Designing a minibinder against L-rhamnose 1-epimerase

The target was a bacterial L-rhamnose 1-epimerase: MAARYRDLHAHSWPSVDRRLKECHIQNFSIHQCEIEGKLYLFAYLEYTGKDFEADMKKMADDPETQRWWKETDPCQIPLPDAAAKGKIWSDMTEVYFLK

The starting binder was: MKPIQEIRLSEKDRKNPLLLGKKMAKAFKEKKKAVREELGLPPEVDVTDLLDEYKVRIIFEDDDPNFIPIMKVTRLKEDQ

Structure prediction before any mutation:
Amino acid sequence: MAARYRDLHAHSWPSVDRRLKECHIQNFSIHQCEIEGKLYLFAYLEYTGKDFEADMKKMADDPETQRWWKETDPCQIPLPDAAAKGKIWSDMTEVYFLK
Amino acid sequence: MKPIQEIRLSEKDRKNPLLLGKKMAKAFKEKKKAVREELGLPPEVDVTDLLDEYKVRIIFEDDDPNFIPIMKVTRLKEDQ
């Protein structure tokens, strides 16, 4: 599935890319790393909007984004905490600004 | 687990996908290593199920970011 995942992202769908921008996502990247013999994906993105929950709902309601996730979700294995919540991705973010 | 791994980011880092990936992967590995050391487990033991969270502290080297950074992790199914 790793080759399929990379191919999907090398040929991302313009409609999905547009929806991401409409939902105020910038500098979105996904990184594949091998750790202890297993493949991991790390995602980094920046949100510039005013209502994250509303923007994520706009993304989830988009039929083209739903079609996209049907291609990408089978390639991924959720970590235990995400799986317990019915999610694919586990959150890593705690923001602390220091000069 | 009290120690939170830190990721320091400059604007250059955020625009360098390879460096971003290395920093996130390093922080994730260090969190696993810290858990193994606390529990007295050998380095080959996968402790992912023993982590109560995967949080990393993002520290910006810029003045004041005008965005909310988001980092996430999952696994990728290997090729057959």
């Amino acid at each position: 599935m790793a080759a399929r995942y990379r191919d999907l992202h090398a040929h991302s769908w313009p409609s999905v890319d547009r929806r991401l921008k409409e939902c105020h996502i910038q500098n979105f990247s996904i990184h594949q790393c091998e750790i202890e013999g297993k493949l991991y994906l790390f995602a980094y993105l920046e949100y510039t909007g005013k209502d994250f929950e509303a923007d994520m709902k706009k993304m989830a309601d988009d039929p083209e984004t739903q079609r996209w996730w049907k291609e990408t979700d089978p390639c991924q294995i959720p970590l235990p905490d995400a799986a317990a919540k019915g999610k694919i991705w586990s959150d890593m973010t705690e923001v602390y600004f220091l000069k | 687990m009290k120690p939170i791994q830190e990721i320091r980011l400059s604007e250059k880092d955020r625009k360098n996908p390879l460096l971003l990936g290395k920093k996130m992967a390093k922080a994730f590995k260090e969190k696993k290593k810290a858990v193994r050391e606390e529990l007295g487990l050998p380095p080959e033991v996968d402790v992912t199920d023993l982590l109560d969270e995967y949080k990393v502290r993002i520290i910006f080297e810029d003045d004041d970011p005008n965005f909310i950074p988001i980092m996430k992790v999952t696994r990728l199914k290997e090729d057959q």

Every structure here was modeled, and every binding outcome was predicted from those models rather than measured.

The first design made the binder substitutions I4K, M24W and F28I, and predicted binding was far weaker. In the binder's second helix, M24 had rested against target H31, F42, A43 and Y44, and F28 against target Y40 and F42. Neither replacement held a steady contact, nor did K4 in the first strand. Disturbing the fit to this aromatic patch probably hurt, and the starting sequence remained the working design.

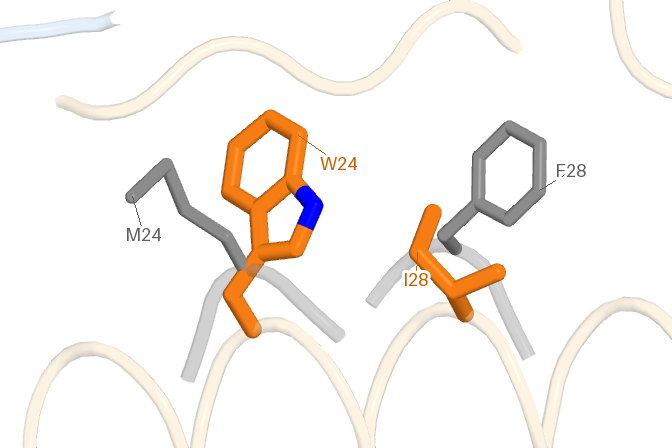
M24W and F28I with the old binder overlaid on the new pose, old side chains gray and new ones orange; target residues, blue in close-ups, are not drawn here. Here and below, any dashes link polar atoms that lie close in one sampled model; only those that persist from model to model count as bonds in the text.

F67K, P69I and R75D together gave a predicted loss. Loop residue K67 formed a salt bridge with target E46, and I69 in the third strand met target Y44 and E46. Farther along that strand, D75 kept its backbone bond but lacked the arginine's reach to target K38 and L79, which may have outweighed those additions.

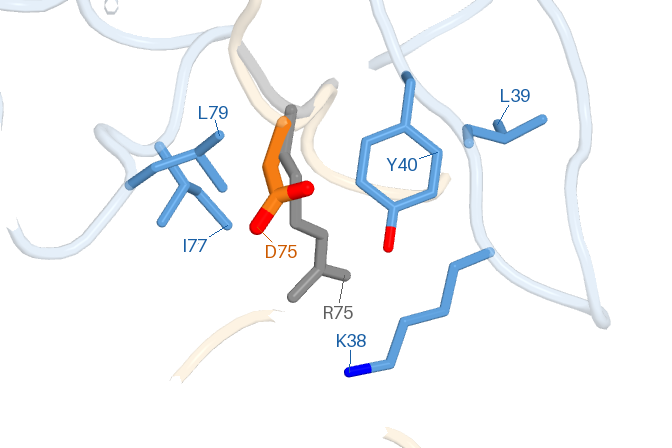
R75D with target K38, L39, Y40, I77 and L79.

With R14L and I70S, predicted affinity fell sharply. R14 in the first helix had lain against target Y44 and paired with target E46, and leucine did neither. In the third strand, serine preserved the backbone bond to target L45 but no longer reached target F52. The binder also shifted, making the blame hard to divide.

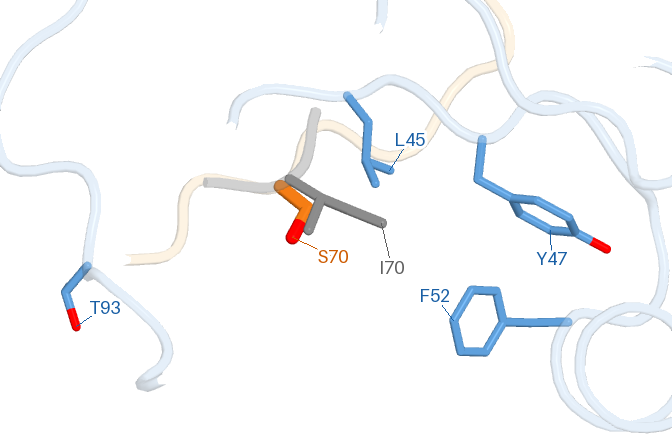
I70S with target L45, Y47, F52 and T93.

The design carrying K32E, E61D and R75P was far inferior by the score. On the second helix, K32's salt bridge to target E36 became a meeting of two negative charges. P75 lost touch with target K38, while loop position 61 had no steady contact either way. Repulsion and a proline within a strand were both plausible costs.

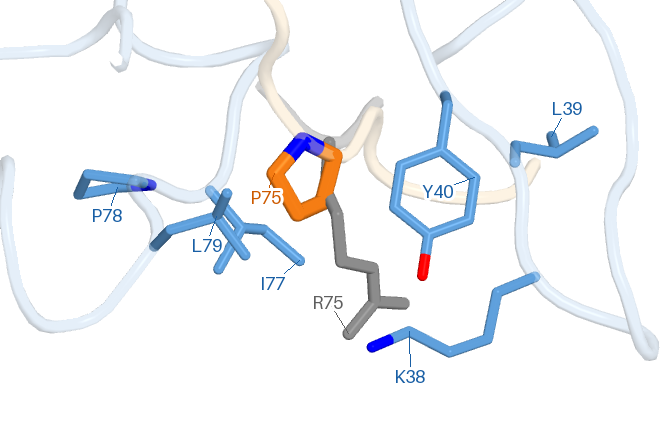
R75P with target K38, Y40, I77 and L79.

M71I and K72F left predicted binding about the same. Both third-strand positions kept their backbone bonds. I71 traded target Y44 for side-chain contact with target M92, and F72 spread beyond target W89 onto A43, L45, S90 and D91. The broader packing brought no net benefit, and the pair was not kept.

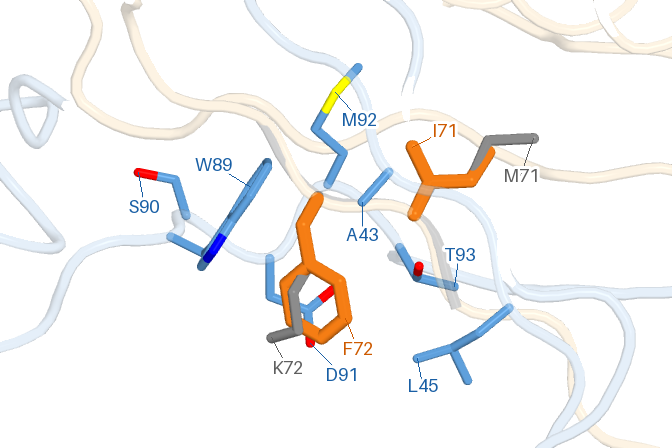
K72F and M71I with target A43, L45, W89 and M92.

A large predicted loss followed M24V, R57K and F67R. Valine retained only target F42 from the patch that methionine had covered, suggesting that it was too short. In the second strand, K57 gave up the salt bridge to target E94 and lay against target Y96. A new bridge from R67 to target E46 did not rescue the design.

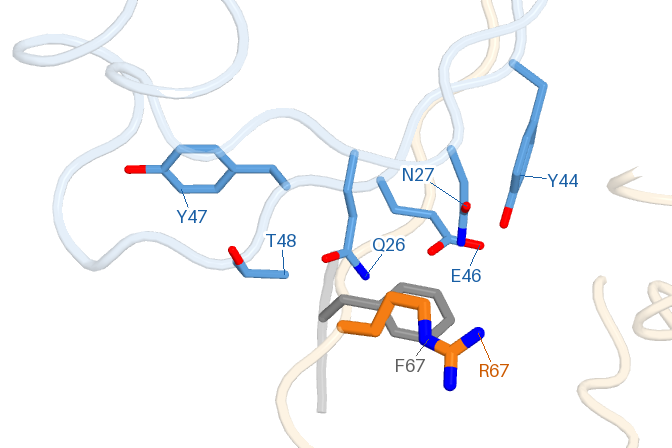
F67R with target Y44, E46 and Y47.

Y54W, P69E and M71A made little difference to predicted affinity. Loop residue W54 stayed on target L79 and hydrogen-bonded to target D81. E69 met target Y44, while A71 let go of it but kept its backbone bonds, again suggesting that position 71 worked mainly through its backbone. The working design was unchanged.

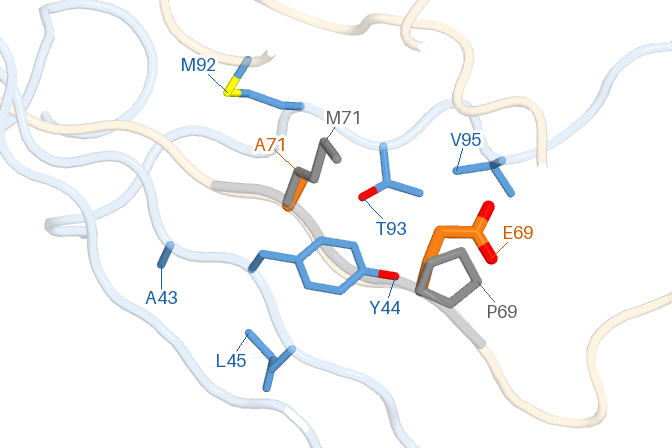
M71A and P69E with target Y44, M92 and T93.

After I4N and I70W, predicted binding was much weaker. I4 had only grazed target E94, whereas I70 had nestled against target L45 and F52. Tryptophan may have been too bulky there, but the binder could not be placed reliably, so no new contacts could support that explanation.

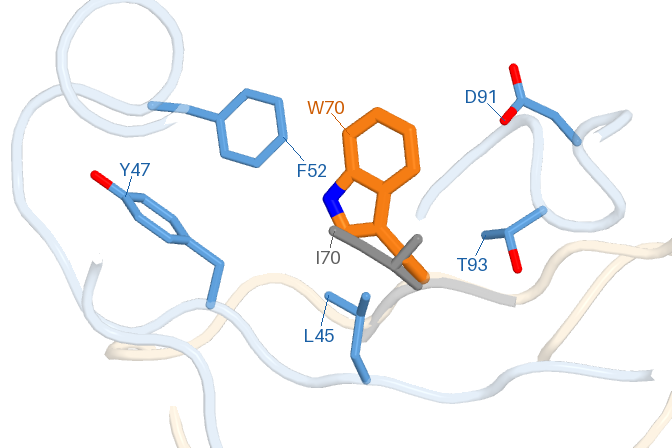
I70W with target L45, Y47 and F52.

K32L, Y54F and T74G produced a predicted gain. L32 gave up the salt bridge to target E36, and F54 lay against target M92 in place of L79, D81 and S90. In the third strand, G74 kept the backbone bond to target L41 while shedding threonine's contacts with target Q76, I77, I88 and W89. Glycine perhaps let the strand settle more comfortably, though the contacts alone did not explain the gain. All three substitutions entered the working design.

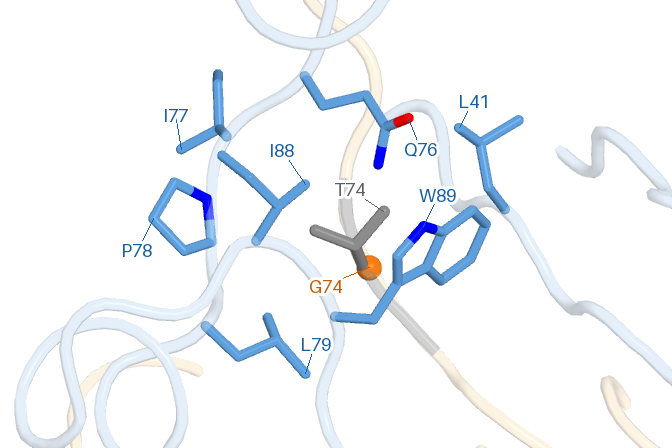
T74G with target L41, Q76, I77, I88 and W89.

Predicted affinity rose with K31M and L51I. On the second helix, M31 brushed target M92 where lysine had made no lasting contact, and loop position 51 exchanged a glancing contact with target P80 for one with D81. Elsewhere, binder F28 reached target I35 and binder F54 reached target L79, so the benefit may have been indirect. Both substitutions were carried forward.

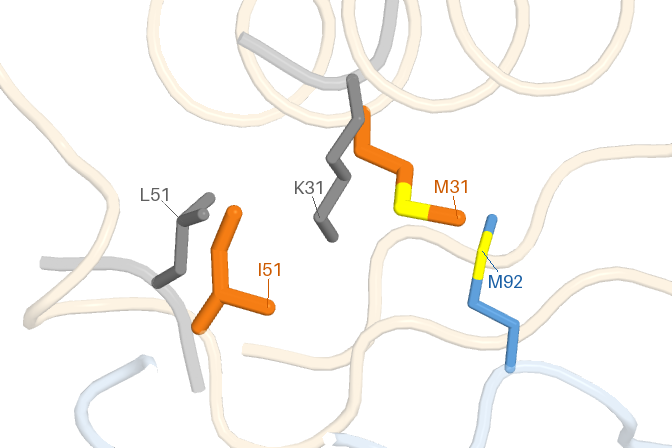
L51I and K31M with target M92.

Combining F60V, I70L and R75P weakened predicted binding. In the second strand, F60 had lain against target Y96 and L98 and made backbone bonds to target F97 and K99, whereas valine merely touched F97. L70 kept isoleucine's partners and added target T93, while P75 again lost target K38. The contacts pointed more toward positions 60 and 75 than toward 70.

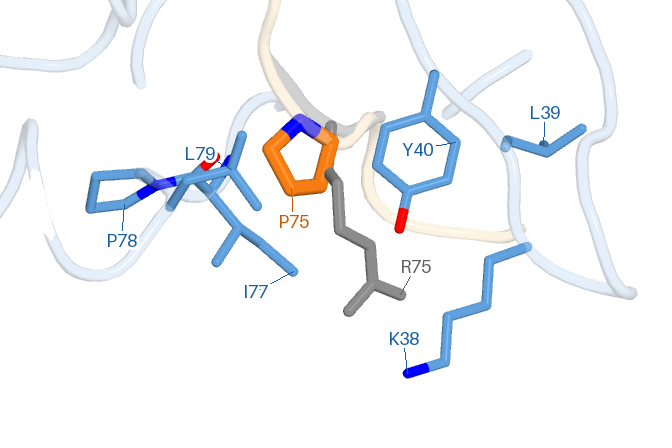
R75P with target K38, L39, Y40, I77 and L79.

The design with K55R, F60L and G74T was inferior by the score. Second-strand position 55 moved its salt bridge from target D91 to E94, and L60 kept the backbone bonds without phenylalanine's packing. T74 recovered all its earlier contacts, yet that was not enough to prevent the loss.

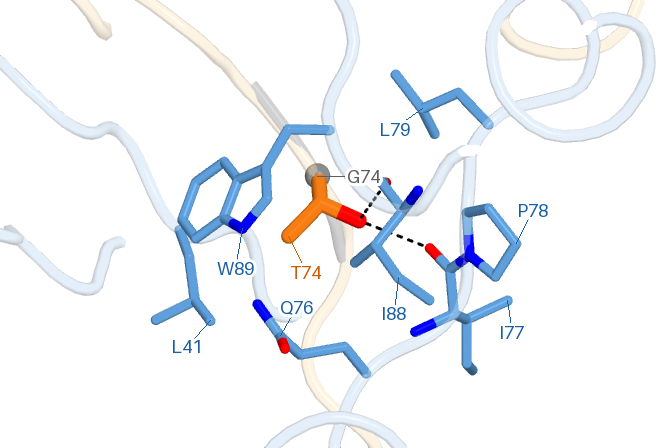
G74T with target L41, Q76, I77, I88 and W89.

I68H and K77R held predicted affinity roughly level. At the start of the third strand, H68 stayed paired with target Y47 but lost target Y96. In the binder's tail, R77 kept the hydrogen bonds to target A2, P74 and C75 with somewhat less packing. The preserved bonds may explain the tolerance, but neither substitution was adopted.

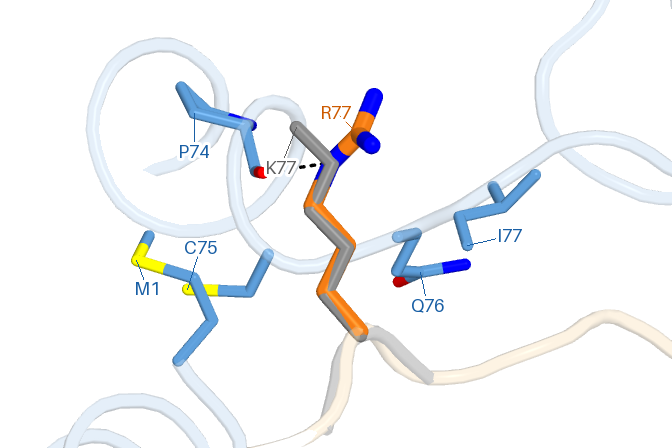
K77R with target M1, P74, C75, Q76 and I77.

D49E, K72T and D79Y brought a large predicted loss. In the tail, D79 had hydrogen-bonded to the backbone of target M1, A2 and A3, a role well suited to a small carboxylate, and tyrosine only skimmed target M1. This looked the likeliest cause, since loop position 49 stayed peripheral and T72 kept its contacts with target A43 and W89.

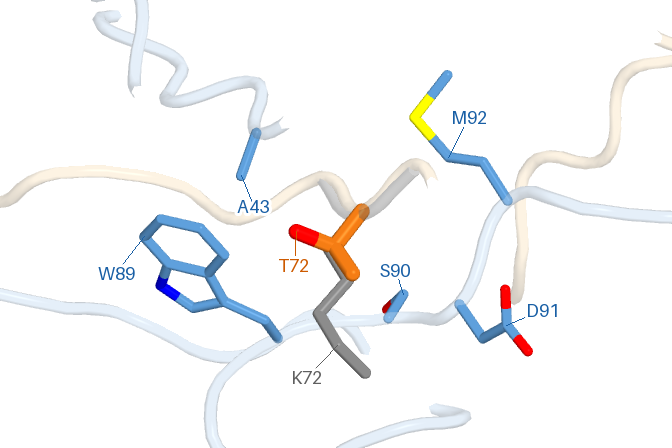
K72T with target A43, W89 and S90.

Predicted binding was far weaker with P69Y, K72I and G74M. Along the third strand, Y69 met target Y44 and E46 in place of Y96, I72 lay against target A43 and W89, and M74 pressed on target L41, Q76, I88 and W89. These added contacts offered no clear explanation, though crowding at position 74 would fit the results for both glycine and threonine.

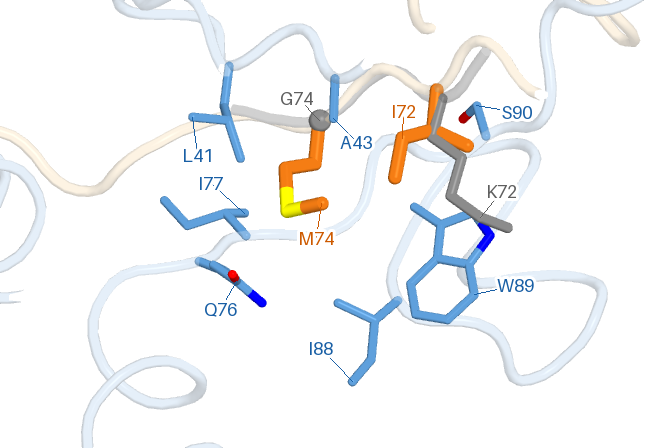
K72I and G74M with target L41, A43, Q76, I88 and W89.

With F54H, V73L and L76W, predicted affinity fell steeply. The more polar H54 lost target L79 and D81, while L73 in the third strand added target Y40. At that strand's end, L76 had fitted among target A2, Y5, Q32, L39, L41 and C75. Tryptophan lost the first three, suggesting that its ring could not sit as leucine had.

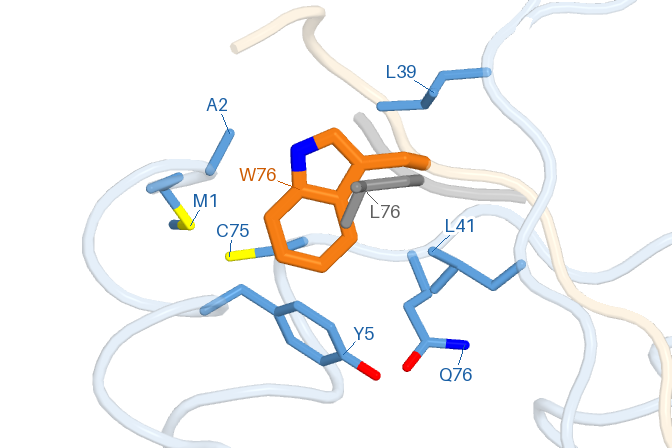
L76W with target A2, Y5, L39, L41 and C75.

The design with K29L, L39E and K55G was superior by the score. On the second helix, L29 only grazed target I35 and E36, where lysine had packed against I35, and position 39 stayed clear of the target. G55 gave up the salt bridge and hydrogen bond to target D91. These changes did not explain the gain, though binder F28 and T48 newly reached target L79, hinting at a useful rearrangement. All three substitutions were kept.

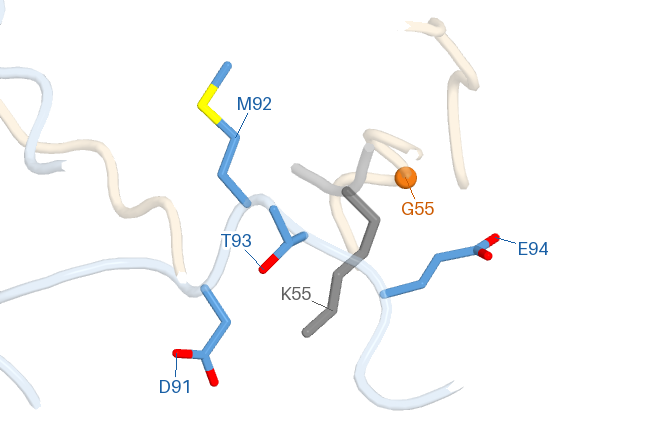
K55G with target D91, M92, T93 and E94.

That design was the best overall. It carried K29L, K31M, K32L, L39E, L51I, Y54F, K55G and T74G, its interface was modeled with confidence, and its predicted binding was far stronger than at the start.

Its sequence was: MKPIQEIRLSEKDRKNPLLLGKKMAKAFLEMLKAVREEEGLPPEVDVTDLIDEFGVRIIFEDDDPNFIPIMKVGRLKEDQ

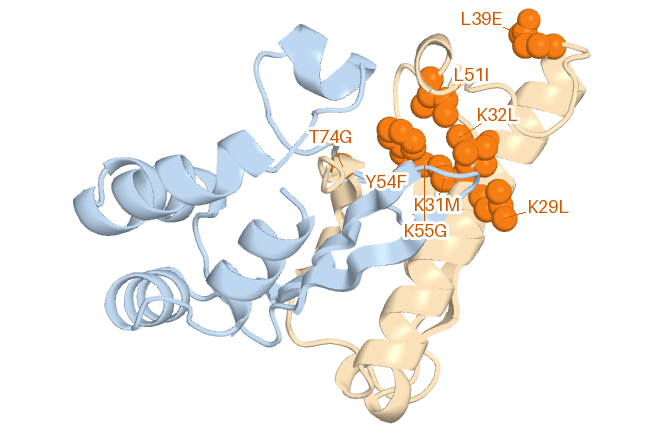
The final complex, with the target pale blue, the binder pale orange and side chains that differ from the start as orange spheres.

Overall, the predictions favored a binder whose third strand paired backbone to backbone with target L39 through Y47, with medium-sized hydrophobic side chains at binder I70, V73 and L76. They also favored a flexible methionine at binder position 24 and phenylalanine at 28 over the target's aromatic patch, and a largely nonpolar ring at 54 near target L79. Among charged binder residues, the best design kept R14 beside target E46, R57 beside target E94, the long R75 across target K38 and L79, and D79 at the start of the target chain.

The predictions disfavored designs that resized binder residues 24, 70 or 76, put aspartate or proline at 75, placed an acid at 32 next to target E36, or put tyrosine at 79. Because substitutions always came in groups, each of these preferences remained an inference. Extra contacts were an unreliable guide: the predicted gains came with the central hydrophobic residues intact, nonpolar side chains replacing lysines at binder positions 29, 31 and 32, and glycine at 55 and 74.